# Fv substitutions against a Prochlorococcus DUF4332 domain-containing protein

Target sequence: MNNKSLLKDLPKNFYQEEKILISNNIKTWDSLLSISDEEINHLIYGSLGSVRNLKRLKCIAYFICTLDIQLNEAALLMHSGLISNKAISRLTPQELVQKTGRFERILRTGRIPIIDLKKAHFLIEKAKKTLLDLPKSY

Starting Fv: VH: QVQLVQSGAEVKKPGASVKVSCKASGYTINRYGLHWVRQAPGQGLEWMGWIITFLGETSYAQKVQGRVTMTADTSTSTAYMDLRSLRSDDTAVYYCARNSSDPIMVVWGQGTTVTVSS VL: DIVMTQTPLSLSVTPGQPASISCKSSQSLQYSRRFTLLYWYLQKPGQPPQLLIQEVSNRFSGVPDRFSGSGSGTDFTLKISRVEAEDVGIYYCMQSLEDSYTFGQGTKVEIK

Here is the predicted structure of the unmutated complex.
């Protein structure tokens, strides 16, 4: 995955947010990640989008950019209640697979989990590395 | 009641610079992206660039890249387009145009005529 | 830059008759499955441009329903079902897909 991936073809529930982001030249996950909470409020005011959905997309952007993963993987982490690299770093690979596997069972896909033990190990180690490099104010 | 009011006509010589202003009333200038579009006599519209003040971003058309600077002063609610090294083919009416939440270039200023001649 | 080509460049219409303007882009304007970034503007005589159609077919607020947009990919059409005197002016298509926006050459619509 690269941090310059285009922010497009979002899930249906983000239709309004995708439209707003395009209209404001926010077309990459990197550019969305740099948007402050004040800027989110500016984007949403007077529109049909929601602050909640933009913050959820910013969480997805955070995982894509810091963990070098795909949209579907980042969305799965977020929907599984894992909203930070700190939360991921505290898990064992088995716990991470279990948490993400519960959400996939709710969706009733029947497919092989997109986060297996090997992937979970890499995600946890990568999350730990990102925390070592952050300023204290993060 | 939202309006964009632009500065008056300018006559310049080749090699000079021009700075066109666009004052917003009815909203704060930093709320929406602002475009600059020009139209040479008898010609079509040519997009010059835009500024998204609340993101701190600018983007310029390649034809004017390196000669144009777009700025905004939130305290006076005024945007500026500074075009340098003027040529005779820069003679045009210059418009500022504002986005809304998702519509692009929905509110337009009245235009500023810039004439570049010897 | 994406080149936007309009045809015809001039159109003379009897009041109450339909008009149709074509816009072709040098590459697809489809950004995503949902969004194609093509817009239509009208510049009436002596006025700045005004937005008519956003994202191919969505009329801007207050635009009469006699205006309709259609198309996909690289081929787009603006139709006026019954031209009125107030519709006189120059019509432009515009793309916002790339960081450098471009307009078509314009189509002048006149009443006979």
């Amino acid at each position: 995955m690269n941090n310059k991936s285009l922010l497009k073809d979002l899930p249906k529930n983000f239709y309004q947010e995708e439209k707003i982001l395009i209209s404001n030249n926010i077309k990459t996950w990197d550019s969305l990640l740099s948007i402050s909470d004040e800027e989110i409020n500016h984007l949403i005011y007077g529109s049909l989008g929601s602050v909640r959905n933009l913050k959820r997309l910013k969480c997805i952007a955070y995982f894509i950019c810091t963990l070098d993963i795909q949209l579907n993987e980042a969305a799965l982490l977020m929907h599984s209640g894992l909203i930070s690299n700190k939360a991921i770093s505290r898990l064992t690979p088995q716990e991470l697979v279990q948490k993400t596997g519960r959400f996939e069972r709710i969706l009733r896909t029947g497919r092989i989990p997109i986060i297996d033990l090997k992937k979970a190990h890499f995600l946890i180690e990568k999350a730990k590395k990102t925390l070592l490099d952050l300023p204290k104010s993060y | 009641q939202v309006q964009l009011v632009q500065s008056g006509a300018e006559v310049k010589k080749p090699g000079a610079s021009v700075k066109v202003s666009c004052k917003a009333s009815g909203y704060t200038i930093n709320r929406y992206g602002l475009h600059w579009v020009r139209q040479a006599p008898g010609q079509g519209l040519e997009w010059m660039g835009w500024i998204i003040t609340f993101l701190g971003e600018t983007s310029y058309a390649q034809k004017v890249q390196g000669r144009v600077t777009m700025t905004a002063d939130t305290s006076t609610s005024t945007a500026y387009m500074d075009l340098r090294s003027l040529r005779s083919d820069d003679t045009a009416v210059y418009y500022c145009a504002r986005n809304s939440s998702d519509p692009i270039m929905v509110v337009w200023g009245q235009g500023t005529t810039v004439t570049v001649s010897s | 830059d994406i080149v936007m080509t309009q045809t015809p460049l001039s159109l003379s219409v009897t009041p109450g008759q339909p008009a149709s303007i074509s816009c072709k882009s040098s590459q697809s304007l489809q950004y995503s499955r949902r969004f194609t970034l093509l817009y239509w503007y009208l510049q009436k005589p002596g006025q700045p441009p005004q937005l008519l159609i956003q994202e191919v077919s969505n009329r801007f607020s207050g635009v009469p329903d006699r205006f309709s947009g259609s198309g996909s990919g690289t081929d787009f059409t603006l139709k006026i079902s019954r031209v009125e005197a107030e519709d006189v002016g120059i019509y432009y298509c515009m793309q916002s897909l790339e960081d450098s926006y471009t307009f078509g050459q314009g189509t002048k619509v006149e009443i006979k």

The site on this DUF4332 domain-containing protein spans helices and loops. VL faces K8, D9, Y15, E18, K19, I22 and K27. VH shares K19 and covers S23 to I26, along with a patch formed by E39, H42, L43, Y45 and S47.

Binder residues carry a VH or VL label, and unlabelled residues belong to the target. Numbering is sequential along each chain. Each variant is built on and compared with the reference, the best design so far. All structures and outcomes are computed, not measured.

## VH W50Q + VH E57R

The Fv takes VH W50Q + VH E57R, and predicted binding improves. VH W50 lies against N24 and N25, whereas the glutamine makes no stable contact. VH E57 only grazes N25, but the longer arginine donates a hydrogen bond to the S31 backbone, and VL D99 gains one to N25. Polar contacts may suit this stretch better than a bulky ring, though neither substitution is tested alone. Both carry forward.

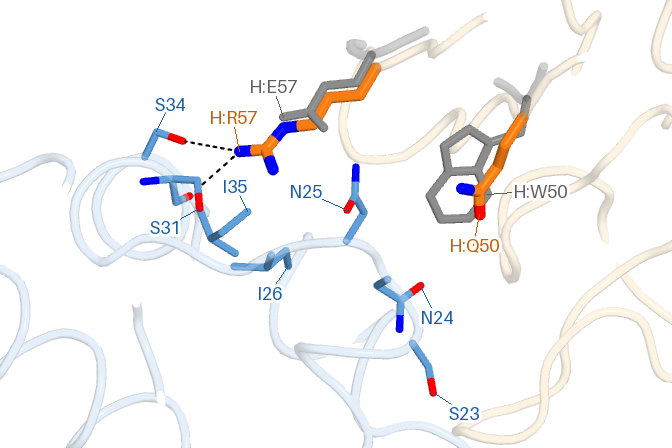
VH W50Q + VH E57R near N24, N25 and S31, with old side chains gray, new ones orange and target residues blue. Dashes in these pictures mark polar contacts in a single prediction; the text counts only contacts that most of the models share.

## VL E55W

Adding VL E55W is predicted to tighten binding. Despite its complementary charge, the glutamate hardly reaches K19 in the reference. Tryptophan packs against that lysine, plausibly because a broad ring can cover the hydrocarbon part of its side chain. This variant becomes the reference.

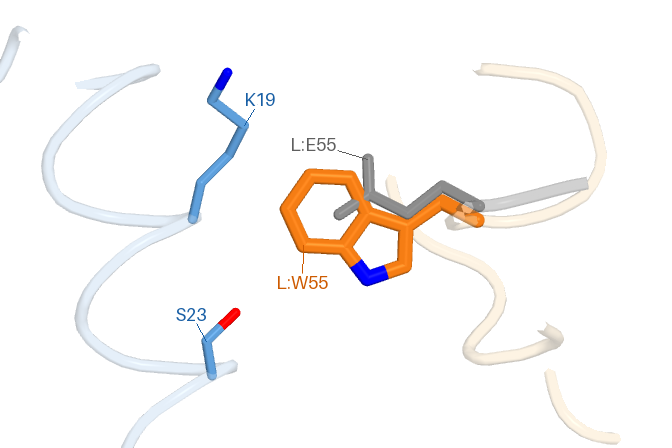
VL E55W beside K19 and S23.

## VL F35W

VL F35W makes essentially no difference to modelled binding. Either ring sits against Y15, E18, K19 and I22. VL Y101 gains a hydrogen bond to N25, while VL R34 loses its E18 salt bridge and its bond to the L10 backbone. The larger ring finds no new partners and may disturb its neighbour. The reference stands.

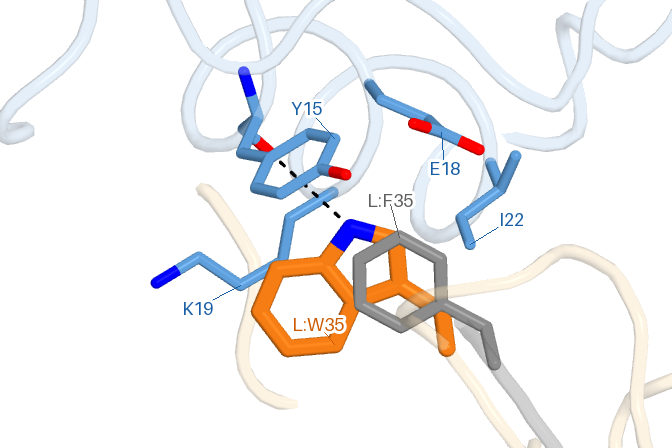
VL F35W among Y15, E18, K19 and I22.

## VL S32Y

The predicted change in binding for VL S32Y is negligible. Serine skims K8, D9 and E18, while tyrosine rests on L6 and K8. Losses elsewhere may offset that packing, including the hydrogen bonds from VL S96 to K27 and from VL D99 to N25. Serine stays.

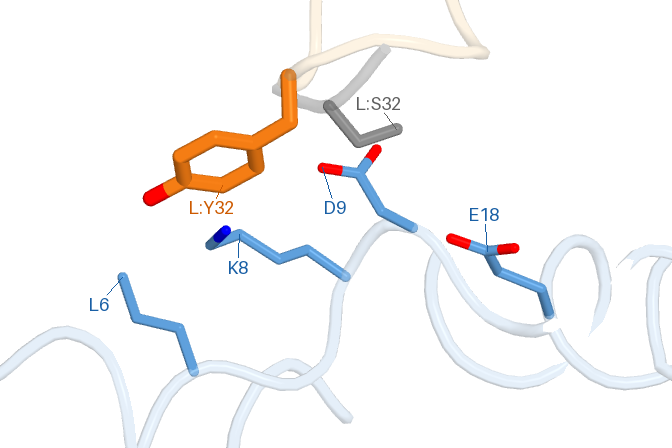
VL S32Y near L6, K8, D9 and E18.

## VH R31D + VL S96D

With VH R31D + VL S96D, predicted binding is impaired. VL D96 keeps the backbone hydrogen bond to K27 and adds a salt bridge to it. VH D31, however, gives up the arginine's packing against Y45 and only brushes H42. Losing the long side chain may outweigh the new charge pair, but the two effects are not separated. Neither substitution is kept.

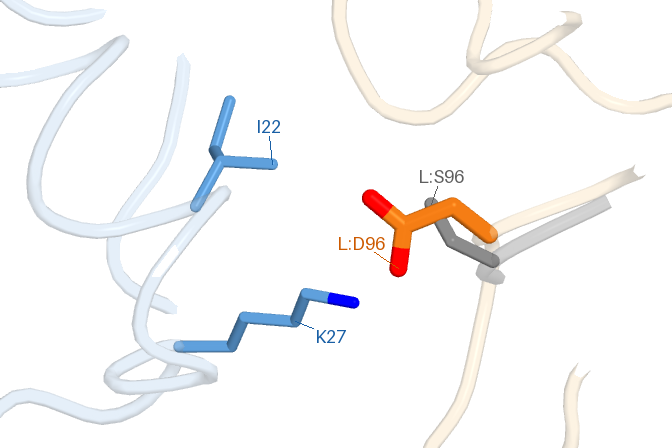
VL S96D beside I22 and K27.

## VL D99G

Adding VL D99G is expected to leave binding much the same. Glycine removes the hydrogen bond to N25, while VH L55 picks up E39 and VH R57 bonds to the S31 backbone. The N25 bond appears either minor or compensated. The reference keeps aspartate.

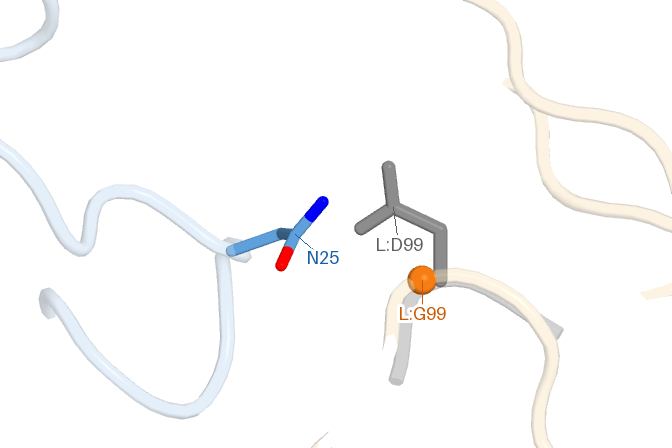
VL D99G beside N25.

## VH S101N

VH S101N has no net effect on predicted binding. Serine hydrogen-bonds to the Y45 backbone and, through its own backbone, to N24. Asparagine bonds to the G46 backbone instead, and both touch S47. One small polar residue seems able to stand in for another against this loop. The reference is unchanged.

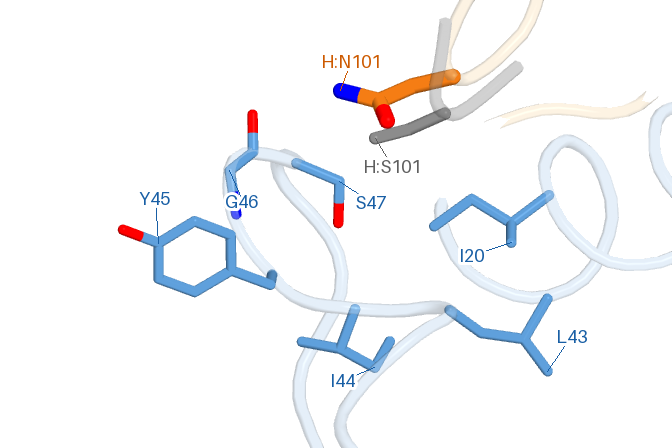
VH S101N near Y45, G46 and S47.

## VH N30S

For VH N30S, the expected change in binding is essentially none. Asparagine has only a marginal contact with H42 in the reference, and serine has no steady partner, so there is apparently little to lose. Asparagine stays.

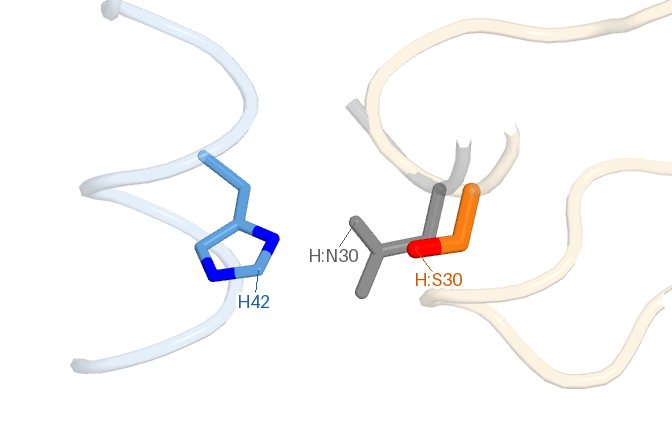
VH N30S beside H42.

## VH I52L + VH D102Q

The Fv takes VH I52L + VH D102Q, with no net effect on predicted binding. Leucine meets N24 just as isoleucine does. Glutamine trades the aspartate's K19 salt bridge and I20 contact for hydrogen bonds to Q16 and K19, keeping the K19 packing and the backbone bond to S23. This suggests the charge is dispensable, although the paired change could mask a cost. Neither carries forward.

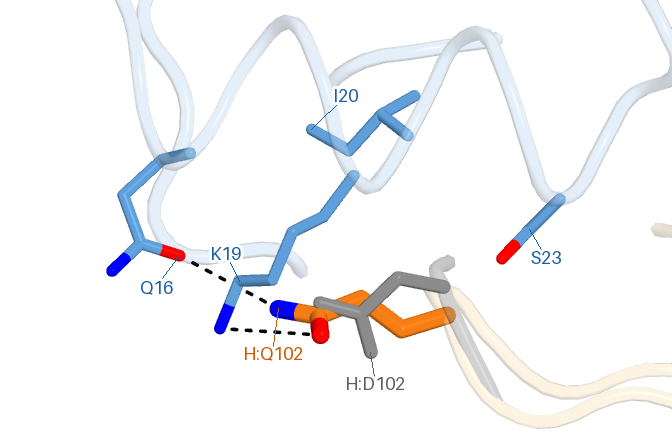
VH D102Q among Q16, K19, I20 and S23.

## VH F54L + VH L55V

Adding VH F54L + VH L55V is expected to weaken binding. At VH 54, leucine keeps E39 and H42 but loses L43. At VH 55, valine touches E39 in place of I26 and I35. VH I52 also leaves N24. The smaller side chains probably cover this hydrophobic surface less well, though the cost cannot be assigned to either one. The reference stands.

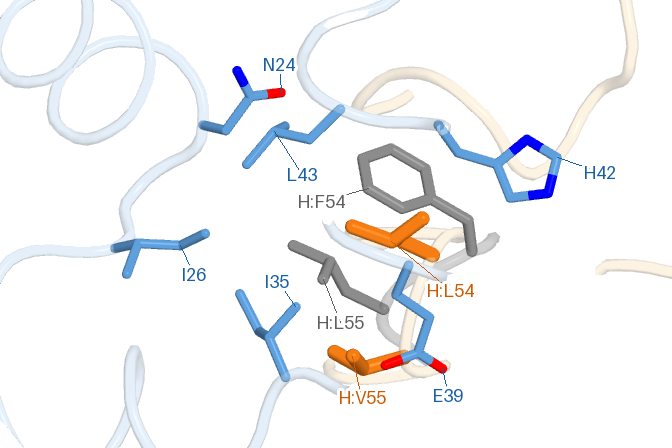
VH F54L + VH L55V near I26, I35, E39, H42 and L43.

## VH S101Y + VL S32M

VH S101Y + VL S32M is predicted to impair binding severely. Tyrosine replaces the serine's bonds to N24 and Y45 with bonds to S23 and G46, and lies against G46 and S47. Methionine settles against L7, L10 and E18, where serine makes only glancing contacts nearby. Elsewhere, VH I104 loses S23 and VH F54 loses E39.

The contacts do not readily explain so large a drop. Since VL 32 tolerates tyrosine and VH 101 tolerates asparagine, crowding by a ring at VH 101 is one possibility, but methionine could also be responsible. Both are set aside.

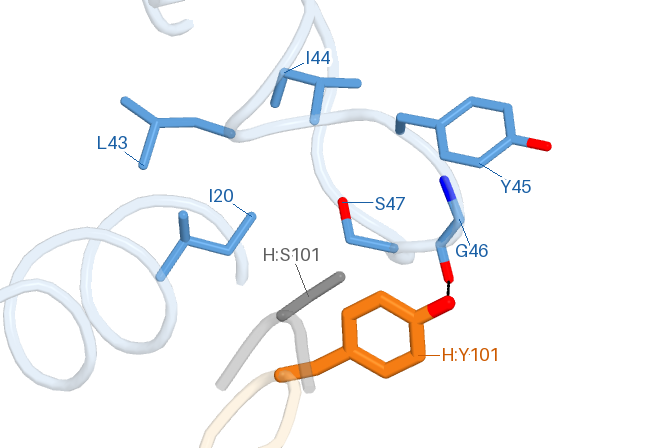
VH S101Y near Y45, G46 and S47.

## VL L97I

The computed change in binding for VL L97I is negligible. Both residues hydrogen-bond to K27 through their backbone, which presumably makes the branching of the side chain unimportant. Leucine stays.

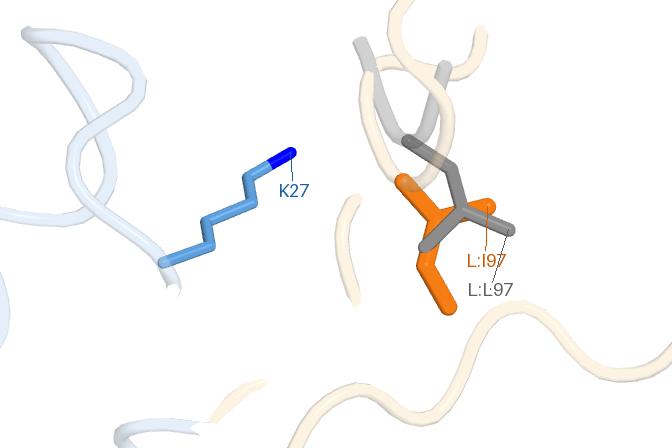
VL L97I beside K27.

## VH I104S

With VH I104S, predicted binding falls. Isoleucine packs against S23, while serine holds no lasting contact. Nearby, VH D102 loses its packing and salt bridge with K19, and VH S101 loses its bond to N24. The hydrophobic side chain may both cover S23 and support the shape of CDR-H3. The reference keeps isoleucine.

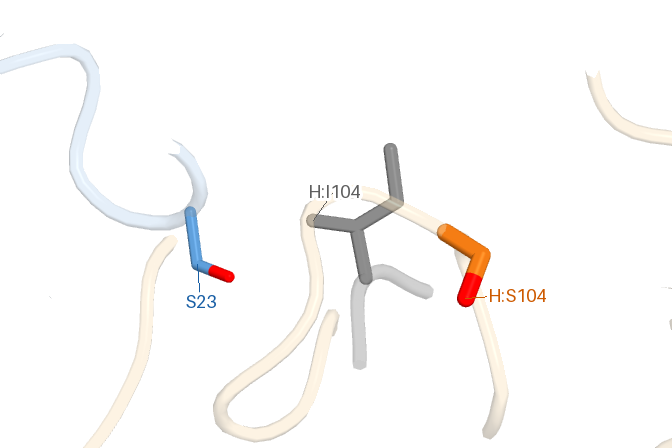
VH I104S beside S23.

## VL Y31D

Adding VL Y31D is expected to make binding far weaker. Tyrosine hydrogen-bonds to the L7 backbone and lies against K8, I22 and K27. The aspartate cannot be placed reliably, so its contacts are unknown. A short, charged side chain is unlikely to replace that aromatic surface, even with lysines nearby. Tyrosine stays.

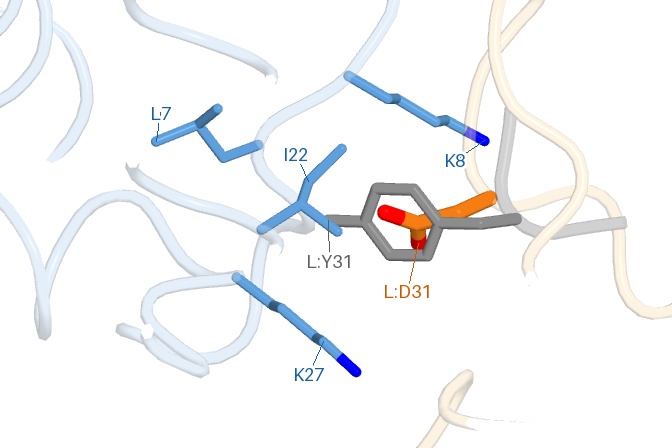
VL Y31D with L7, K8, I22 and K27.

## VH D102V

VH D102V is predicted to improve binding. Valine gives up the K19 salt bridge but retains the packing against K19 and I20 and the backbone bond to S23. Among other shifts, VL W55 gains I22 and VH R31 bonds to the Y45 backbone. Packing seems to matter more than charge here, and valine may be cheaper to bury than either aspartate or glutamine. This variant becomes the reference.

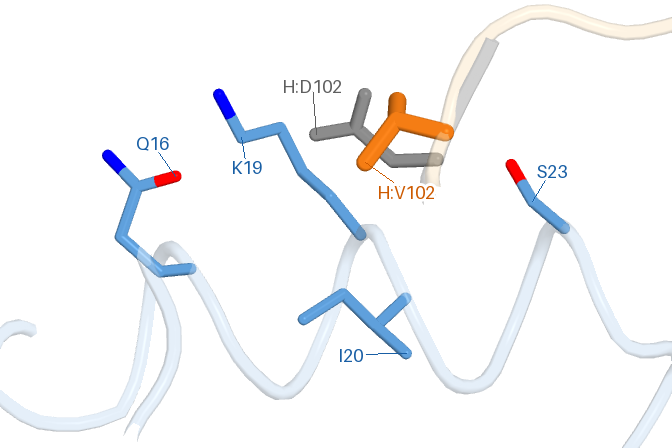
VH D102V among Q16, K19, I20 and S23.

## VH W50Q + VH E57R + VH D102V + VL E55W

The best design of the series combines these substitutions. It is predicted to bind far better than the starting Fv, and its interface is modelled with confidence.

Final Fv: VH: QVQLVQSGAEVKKPGASVKVSCKASGYTINRYGLHWVRQAPGQGLEWMGQIITFLGRTSYAQKVQGRVTMTADTSTSTAYMDLRSLRSDDTAVYYCARNSSVPIMVVWGQGTTVTVSS VL: DIVMTQTPLSLSVTPGQPASISCKSSQSLQYSRRFTLLYWYLQKPGQPPQLLIQWVSNRFSGVPDRFSGSGSGTDFTLKISRVEAEDVGIYYCMQSLEDSYTFGQGTKVEIK

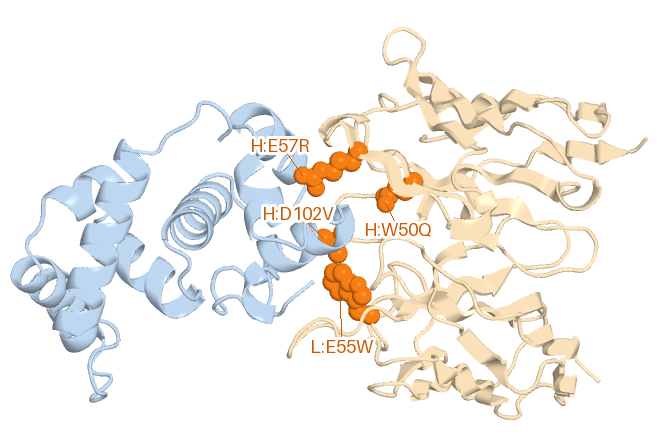
The final complex, with the target pale blue, the binder pale orange and side chains that differ from the start as orange spheres.

## What the target wants from a binder

On the VL side, the predictions favor aromatic coverage around K19 and I22: tyrosine at VL 31, tryptophan at VL 55 and a ring at VL 35, where phenylalanine suffices. VL R33 and VL R34 form salt bridges with D9 and E18 respectively, though neither is varied.

On the VH side, they favor valine at VH 102, isoleucine at VH 104 and the large hydrophobic pair VH F54 and VH L55. VH Q50 and VH R57 are supported as a pair, and VH R31 seems worth keeping against Y45.

The predictions disfavor aspartate at VL 31, smaller side chains at the hydrophobic VH contacts, and VH S101Y combined with VL S32M. The single substitutions tried at VH 30, VH 101, VL 32, VL 97 and VL 99 change little. An extra salt bridge or hydrogen bond is a poor guide to predicted binding here, especially when it comes at the expense of packing.